# Reading the Interface of a Minibinder for a DNA Alkylation Repair Enzyme

The target, a DNA alkylation repair enzyme: MTGTTVAEVTAELAALEDPRIREVNEKHGDDHGVNLGKLRAVAKRLKTQQELAHLLWATGDTAARLLATLVCRPKAFEHDELDAMVREAGTPKVHDWLVNYVVKKSPHAEALRVAWSADPDPVVASAGWALTTERVAKKPEGLDLAGLLDVIEAGMKDAPDRLQWAMNHCLAQIGIDHAEHRARALDIGERLEVLKDYPTPPNCTSPFAPVWITEMVRRQENP

The starting binder, 65 residues long: DSSLFKRFLKYLKKFKKYKKKYKKNPDDEDIEDELEYIKDELRDLYRQINGISANEGQLFAILEF

A model of the two together, with the target as the first chain:
Amino acid sequence: MTGTTVAEVTAELAALEDPRIREVNEKHGDDHGVNLGKLRAVAKRLKTQQELAHLLWATGDTAARLLATLVCRPKAFEHDELDAMVREAGTPKVHDWLVNYVVKKSPHAEALRVAWSADPDPVVASAGWALTTERVAKKPEGLDLAGLLDVIEAGMKDAPDRLQWAMNHCLAQIGIDHAEHRARALDIGERLEVLKDYPTPPNCTSPFAPVWITEMVRRQENP
Amino acid sequence: DSSLFKRFLKYLKKFKKYKKKYKKNPDDEDIEDELEYIKDELRDLYRQINGISANEGQLFAILEF
């Protein structure tokens, strides 16, 4: 038996479709019906195959693109390839998986972070802000945290939904991890009121940045 | 429905376990990938349990504590 083709893989993914899963996913903006555990099992069997990942992505199919992010070599993608991929991802889950499983591991992550954060497309900008939040948490050296707070303060209130959420996460992360900026992060959150009345389930932390920051700092102090 | 909730609780326990592993080895890419997978499963199960009422912000807030 020869190696696995894109046609064989896409046929396998189609056979794994569950109408119940698809219905739920579509209501949340994701056009696929493959159980994630089964999708991951397919990825595990296929292992790393960069050429297959390119071909899966090229199909434009949501499940195939999700699989592509799991079987690719993140460091093998060129800068301009990742830039094109984030713009054509199409659905929230593909976009998020591309950022989380691929771009964050790329040698191009920092260049893309800088370029995307200022991009006029708010979906692309949200990816730049997600990478910025990652850097705030893991590699803040050289990052202008005060400047980030300036941009958030000026732009977050009126940002389109996906960008607003990404900026709000970054605001909270700065307040959680960087005590010297916490008072300002809390003040910005209180004044802008982004997500202040967001319906939060019982026993869950609100995405409202002042509440989020306060709760996470409390947990850090009382592990 | 009951089986979905039991599965959600199973993955929530897994999440807490892997958060502890991550704190001990924050540079371990395998632990980080497993955490992302567990978060994806929790989001998916939460949507299946809560249907239309679930949204991305609620899922995000739950998983960030």

The binder's second helix lies against target Trp97 and Tyr101, with its acidic side chains reaching target Arg40, Lys93, Lys105 and Lys138. Its third helix and tail meet target His169, Trp212 and the loop from Tyr198 to Pro207.

None of these binders has been made or assayed; all structures and binding effects are predictions. Every mutation is in the binder, and each variant is compared with the parent, the best design so far.

## Variant 1

Q: Gln48 grazes target Val24, Ile52 rests on target Lys27, and Ile62 on target Cys204. What do Q48M, I52K and I62Y do?

A: They are predicted to be advantageous, and this becomes the parent. In a shifted pose, Met48 packs against target Val24, Lys52 brushes target His28, and Tyr62 stays on Cys204. Better nonpolar packing at 48 may contribute.

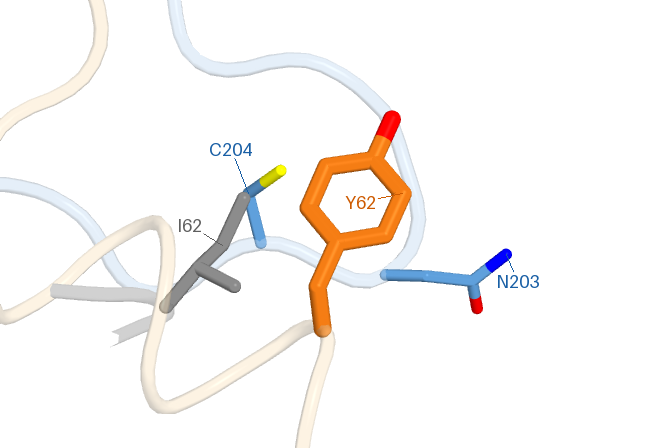
I62Y near target Asn203 and Cys204, with the old side chain gray, the new one orange and target residues blue. Each close-up shows one of several predicted models, with close polar atoms joined by dashes; the description keeps to bonds found in a majority of the models.

## Variant 2

Q: Arg47 packs against target His28, which Ser53 skims. How do R47N and S53L fare?

A: The pair underperforms in silico. The binder sits differently, with Leu53 against target Trp212 and hydrogen-bonded, backbone to backbone, to target Thr205. Asn47 has no steady partner, probably lacking arginine's reach.

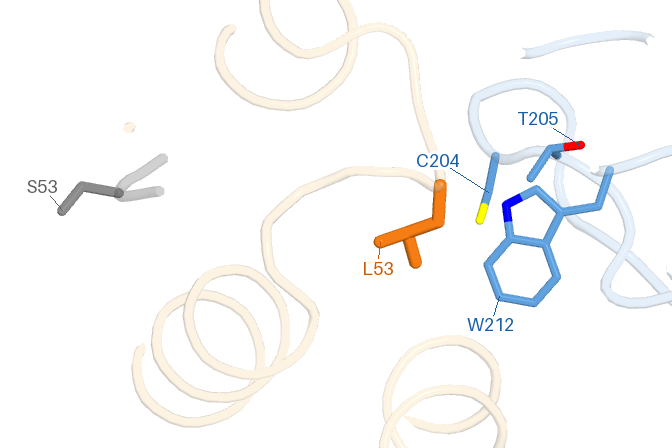
S53L with target Cys204, Thr205 and Trp212.

## Variant 3

Q: Asp33 and Glu34 form salt bridges with target Lys105 and Arg40, Glu36 lies on target Asn100 and Tyr101, and Gln58 skims the target's Tyr198 loop. What follows from D33I, E34Q, E36I and Q58F?

A: The set is predicted to be severely damaging. No reliable pose emerges, plausibly because acids facing a basic surface are removed.

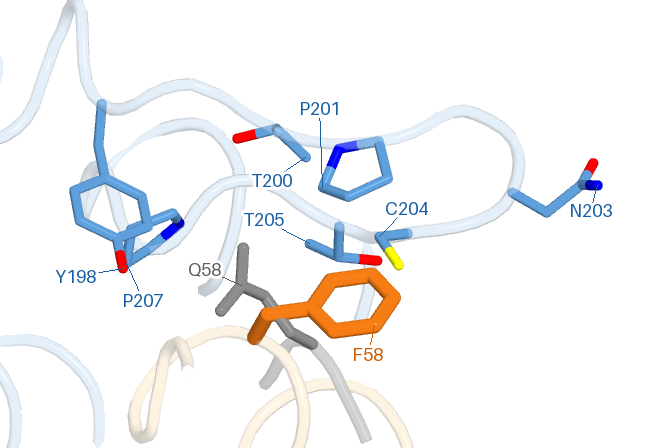
Q58F, laid onto the parent's pose, near target Tyr198, Pro201 and Cys204.

## Variant 4

Q: Asp44 touches target Leu36 and pairs with target Lys93, Met48 covers target Val24, and Glu56 has no regular partner. What about D44E, M48G and E56K?

A: These are predicted to be tolerated, with no real gain, so the parent stays. Glu44 preserves aspartate's contacts, Gly48 hardly reaches Val24, and Lys56 remains free. Methionine seems dispensable in this combination.

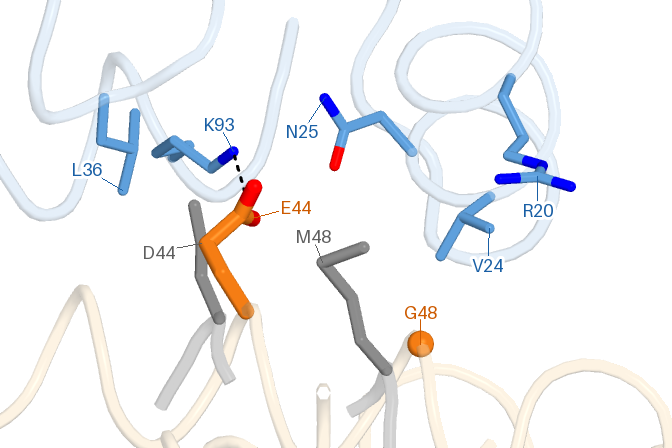
D44E and M48G with target Val24, Leu36 and Lys93.

## Variant 5

Q: Asp44 still meets target Leu36 and Lys93, while Gln58 lightly touches target Tyr198, Pro199 and Pro201. How does the binder take D44S and Q58E?

A: The calculation favors this variant, the new parent. Ser44 gives up its contacts, but Glu58 packs on Pro201 and binder Phe60 settles against target Trp165, Ser206 and Pro207. Reseating the third helix may outweigh the lost salt bridge.

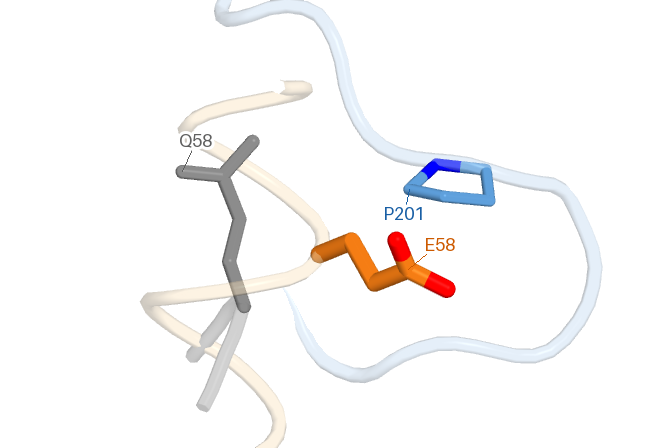
Q58E beside target Pro201.

## Variant 6

Q: Glu36 rests on target Tyr101, Glu56 grazes target His28 and Tyr198, Phe60 nestles among target Trp165, Ser206, Pro207 and Trp212, and Tyr62 now lacks a steady contact. What comes of E36Q, E56D, F60K and Y62W?

A: Together they are expected to hurt badly. Gln36 adds target Asn100, and Trp62 packs on target Pro201 and Cys204, but Asp56 and Lys60 find no partner. Losing the ring's packing with nothing in exchange is a likely cost.

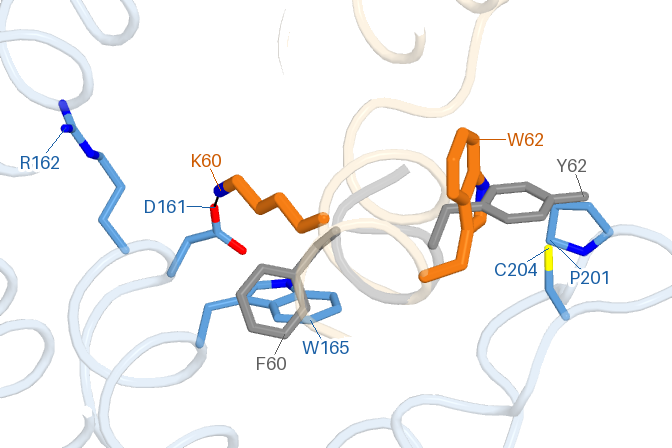
F60K and Y62W with target Trp165, Pro201 and Cys204.

## Variant 7

Q: Asp33 touches target Tyr101 and pairs with target Lys105; Glu41 hydrogen-bonds to the backbone of target Gly37. What happens with D33E and E41R?

A: The calculation strongly disfavors them and finds no convincing pose. Arginine cannot accept a backbone hydrogen bond as glutamate can, and it brings positive charge near target Arg40. The longer acid at 33 may also fit poorly.

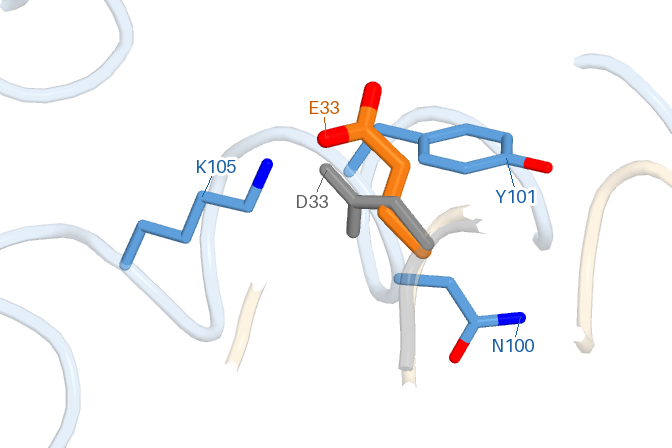
D33E, laid onto the parent's pose, with target Asn100, Tyr101 and Lys105.

## Variant 8

Q: Tyr22 brushes target Lys138, Glu36 meets target Tyr101, and Asn55 meets target Pro201. Met48 now packs on target Ile21 and Val24, its backbone bonded to target Arg20. Where do Y22K, E36Q, M48E and N55T lead?

A: This variant underperforms by a wide margin in silico. Gln36 adds target Asn100, while Glu48 only grazes Val24 and Thr55 skims target Trp165. Lys22 probably repels Lys138, and a charge at 48 may suit its nonpolar patch poorly.

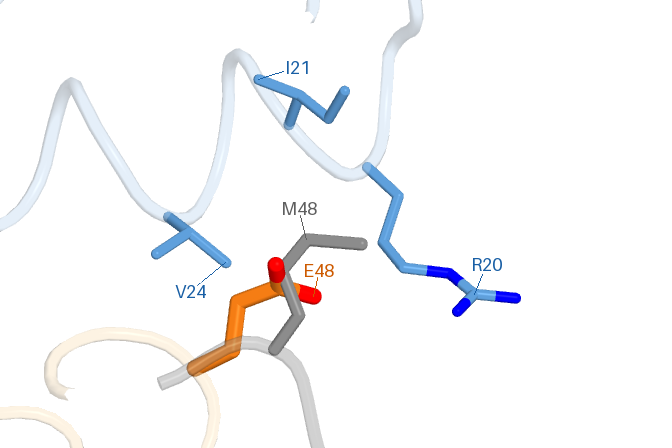
M48E with target Arg20, Ile21 and Val24.

## Variant 9

Q: Glu36 lies on target Tyr101, Glu56 skims target His28 and Tyr198, and Phe60 fills the patch by target Trp165. Phe65 packs on target Met216, its backbone bonded to target Arg219. What is the effect of E36W, E56L, F60Y and F65W?

A: They are expected to hurt greatly. Trp36 spreads over target Asp96, Trp97, Asn100 and Tyr101, Trp65 reaches target Ile176, and Leu56 grazes Tyr198. Tyr60 retains only Trp165, and binder Tyr37 loses its backbone bond to Tyr101. The added bulk may dislodge existing contacts.

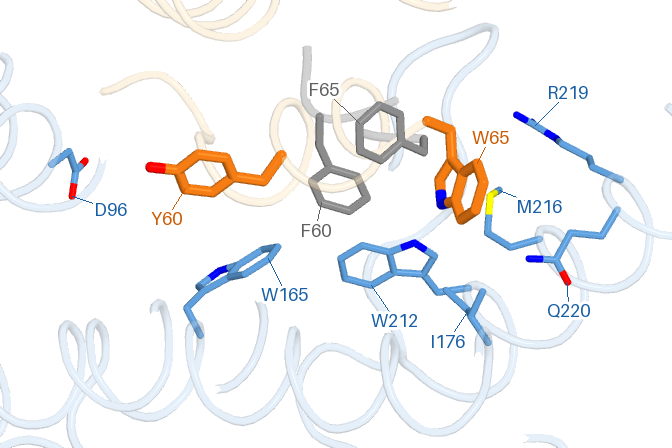
F65W and F60Y with target Trp165, Ile176, Trp212 and Met216.

## Variant 10

Q: Glu36, Glu41, Phe60 and Phe65 contact target Tyr101, Gly37, Trp165 and Met216, respectively. How do E36Q, E41L, F60M and F65S compare?

A: The calculation disfavors them. Gln36 again adds target Asn100, and Met60 moves to target His169. Leu41 merely brushes target Leu36, and Ser65 skims Met216 and target Arg219. The lost Gly37 hydrogen bond and aromatic packing could both matter.

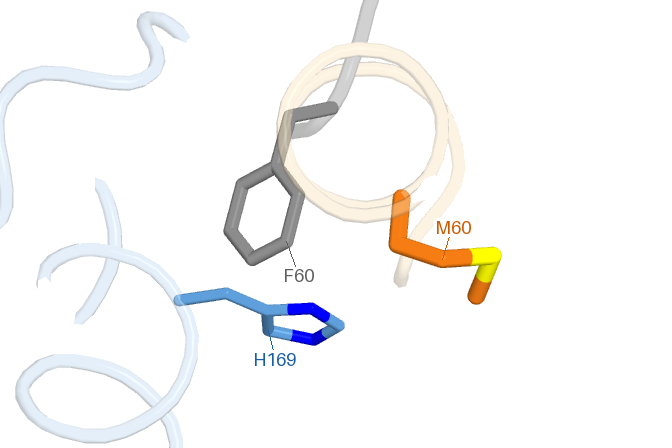
F60M beside target His169.

## Variant 11

Q: Glu29 and Asp33 engage target Lys105, Glu58 rests on target Pro201, and Phe65 on target Met216. What do E29D, D33I, E58L and F65D bring?

A: The predicted damage is severe, and the binder cannot be placed with confidence. Isoleucine cannot sustain the Lys105 salt bridge, and aspartate is probably a poor partner for Met216.

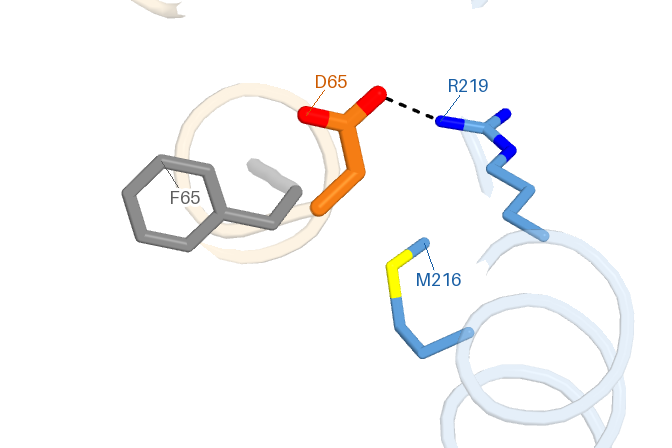
F65D with target Met216 and Arg219.

## Variant 12

Q: Glu36 touches target Tyr101, Ser44 has no steady partner, Phe60 packs by target Trp165, and Glu64 grazes target Trp212. What results from E36Q, S44E, F60K and E64G?

A: This variant far outperforms the parent in silico and replaces it. Glu44 pairs with target Lys93, hydrogen-bonds to target Asn25 and packs on target Leu36. Lys60 hydrogen-bonds to target His169 and Gln173 while lying against Trp212. Gln36 adds target Asn100, Gly64 skims target Met216 and Arg219, and binder Arg43 gains a salt bridge to target Asp96.

E36Q and F60K also appear in variant 6, where the lysine has no partner, so their value seems to depend on the accompanying mutations and the pose.

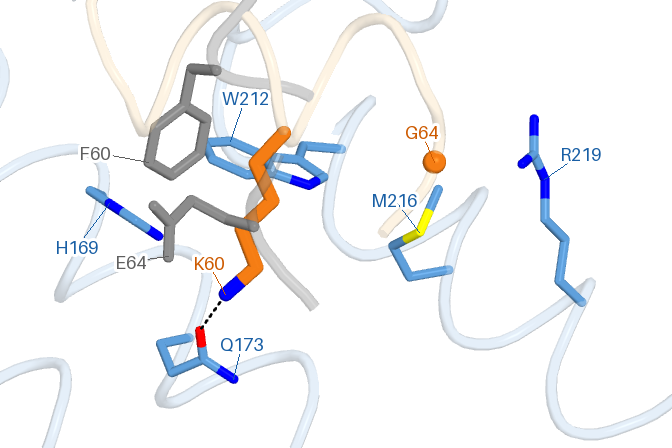
F60K and E64G with target His169, Gln173, Trp212, Met216 and Arg219.

## Variant 13

Q: Glu34 and Glu44 pair with target Arg40 and Lys93, Asp40 sits on target Trp97 and Tyr101, and Glu41 bonds to target Gly37. What happens with E34Q, D40N, E41K and E44Q?

A: The combination is heavily disfavored by the calculation, leaving no dependable pose. Amides keep roughly the acids' shape, so lost negative charge, compounded by the new lysine, is the likely cause.

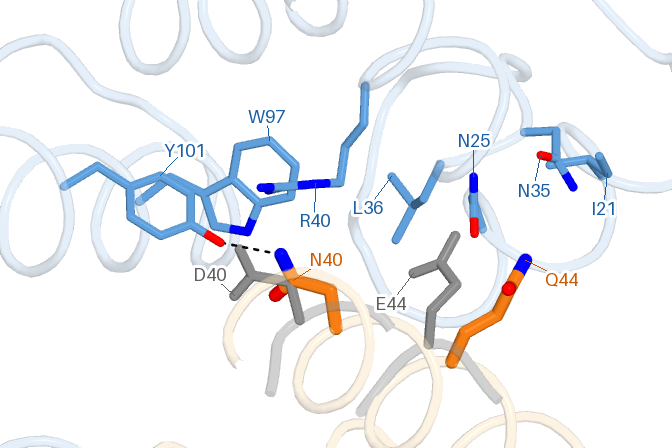
D40N and E44Q with target Asn25, Leu36, Arg40, Trp97 and Tyr101.

## Variant 14

Q: Phe8 makes no steady target contact, and Glu32 pairs with target Lys138. How do F8Y and E32S turn out?

A: Both together are predicted to be tolerated, leaving the parent in place. Neither new residue holds on to the target, suggesting that this peripheral salt bridge contributes little.

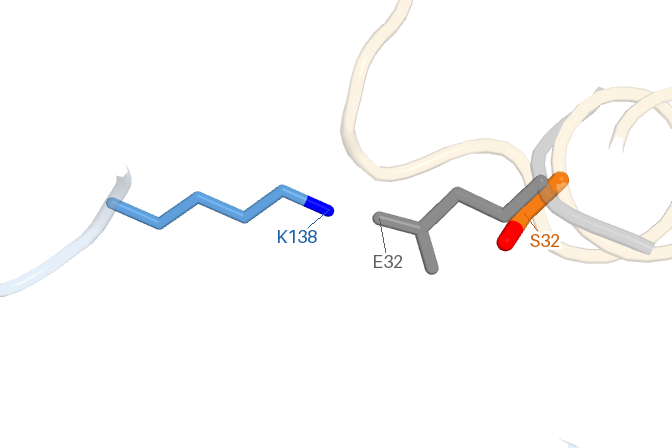
E32S near target Lys138.

## Variant 15

Q: Neither Leu4 nor Ile31 regularly touches the target. What do L4D and I31V do?

A: They are expected to hurt. Asp4 gains a salt bridge to target Arg20, and Val31 stays clear of the target. The contacts do not readily explain this outcome; weaker packing within the binder is one possibility.

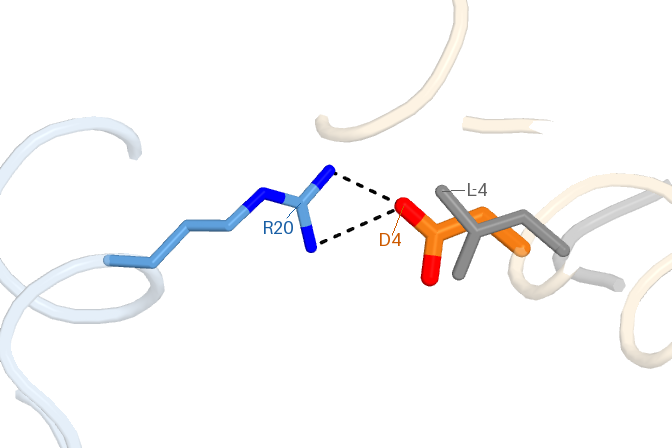
L4D beside target Arg20.

## What the target wants

The best design is variant 12, predicted to be far better than the start: DSSLFKRFLKYLKKFKKYKKKYKKNPDDEDIEDELQYIKDELRELYRMINGKSANEGELKAYLGF

It carries E36Q, D44E (by way of serine), Q48M, I52K, Q58E, F60K, I62Y and E64G.

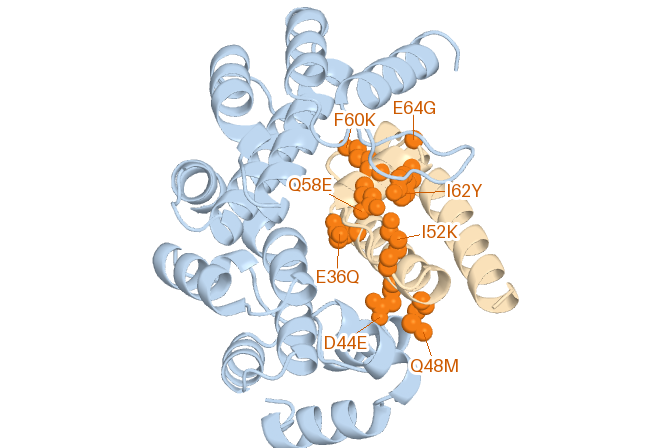
The final complex, with the target pale blue, the binder pale orange and side chains that differ from the start as orange spheres.

The predictions favor an acidic second helix: Asp33 for target Lys105, Glu34 for target Arg40, Asp40 against target Trp97 and Tyr101, and Glu41 for the backbone of target Gly37. Glu44 reaches target Lys93, although serine serves in an earlier pose. Long, basic Arg43 and Arg47 meet target Asp96 and Asp30, while Met48 offers a nonpolar surface to target Ile21.

On the third helix, they favor Glu58 and Tyr62 along the target's Tyr198 loop. Position 60 appears to need a side chain that stays engaged, either phenylalanine packed by target Trp165 or lysine bonded to target His169 and Gln173.

Because mutations come in groups, these assignments are inferences. The calculations argue against stripping the central acids, placing positive charge at 41, shortening Arg47, or adding several bulky residues at once.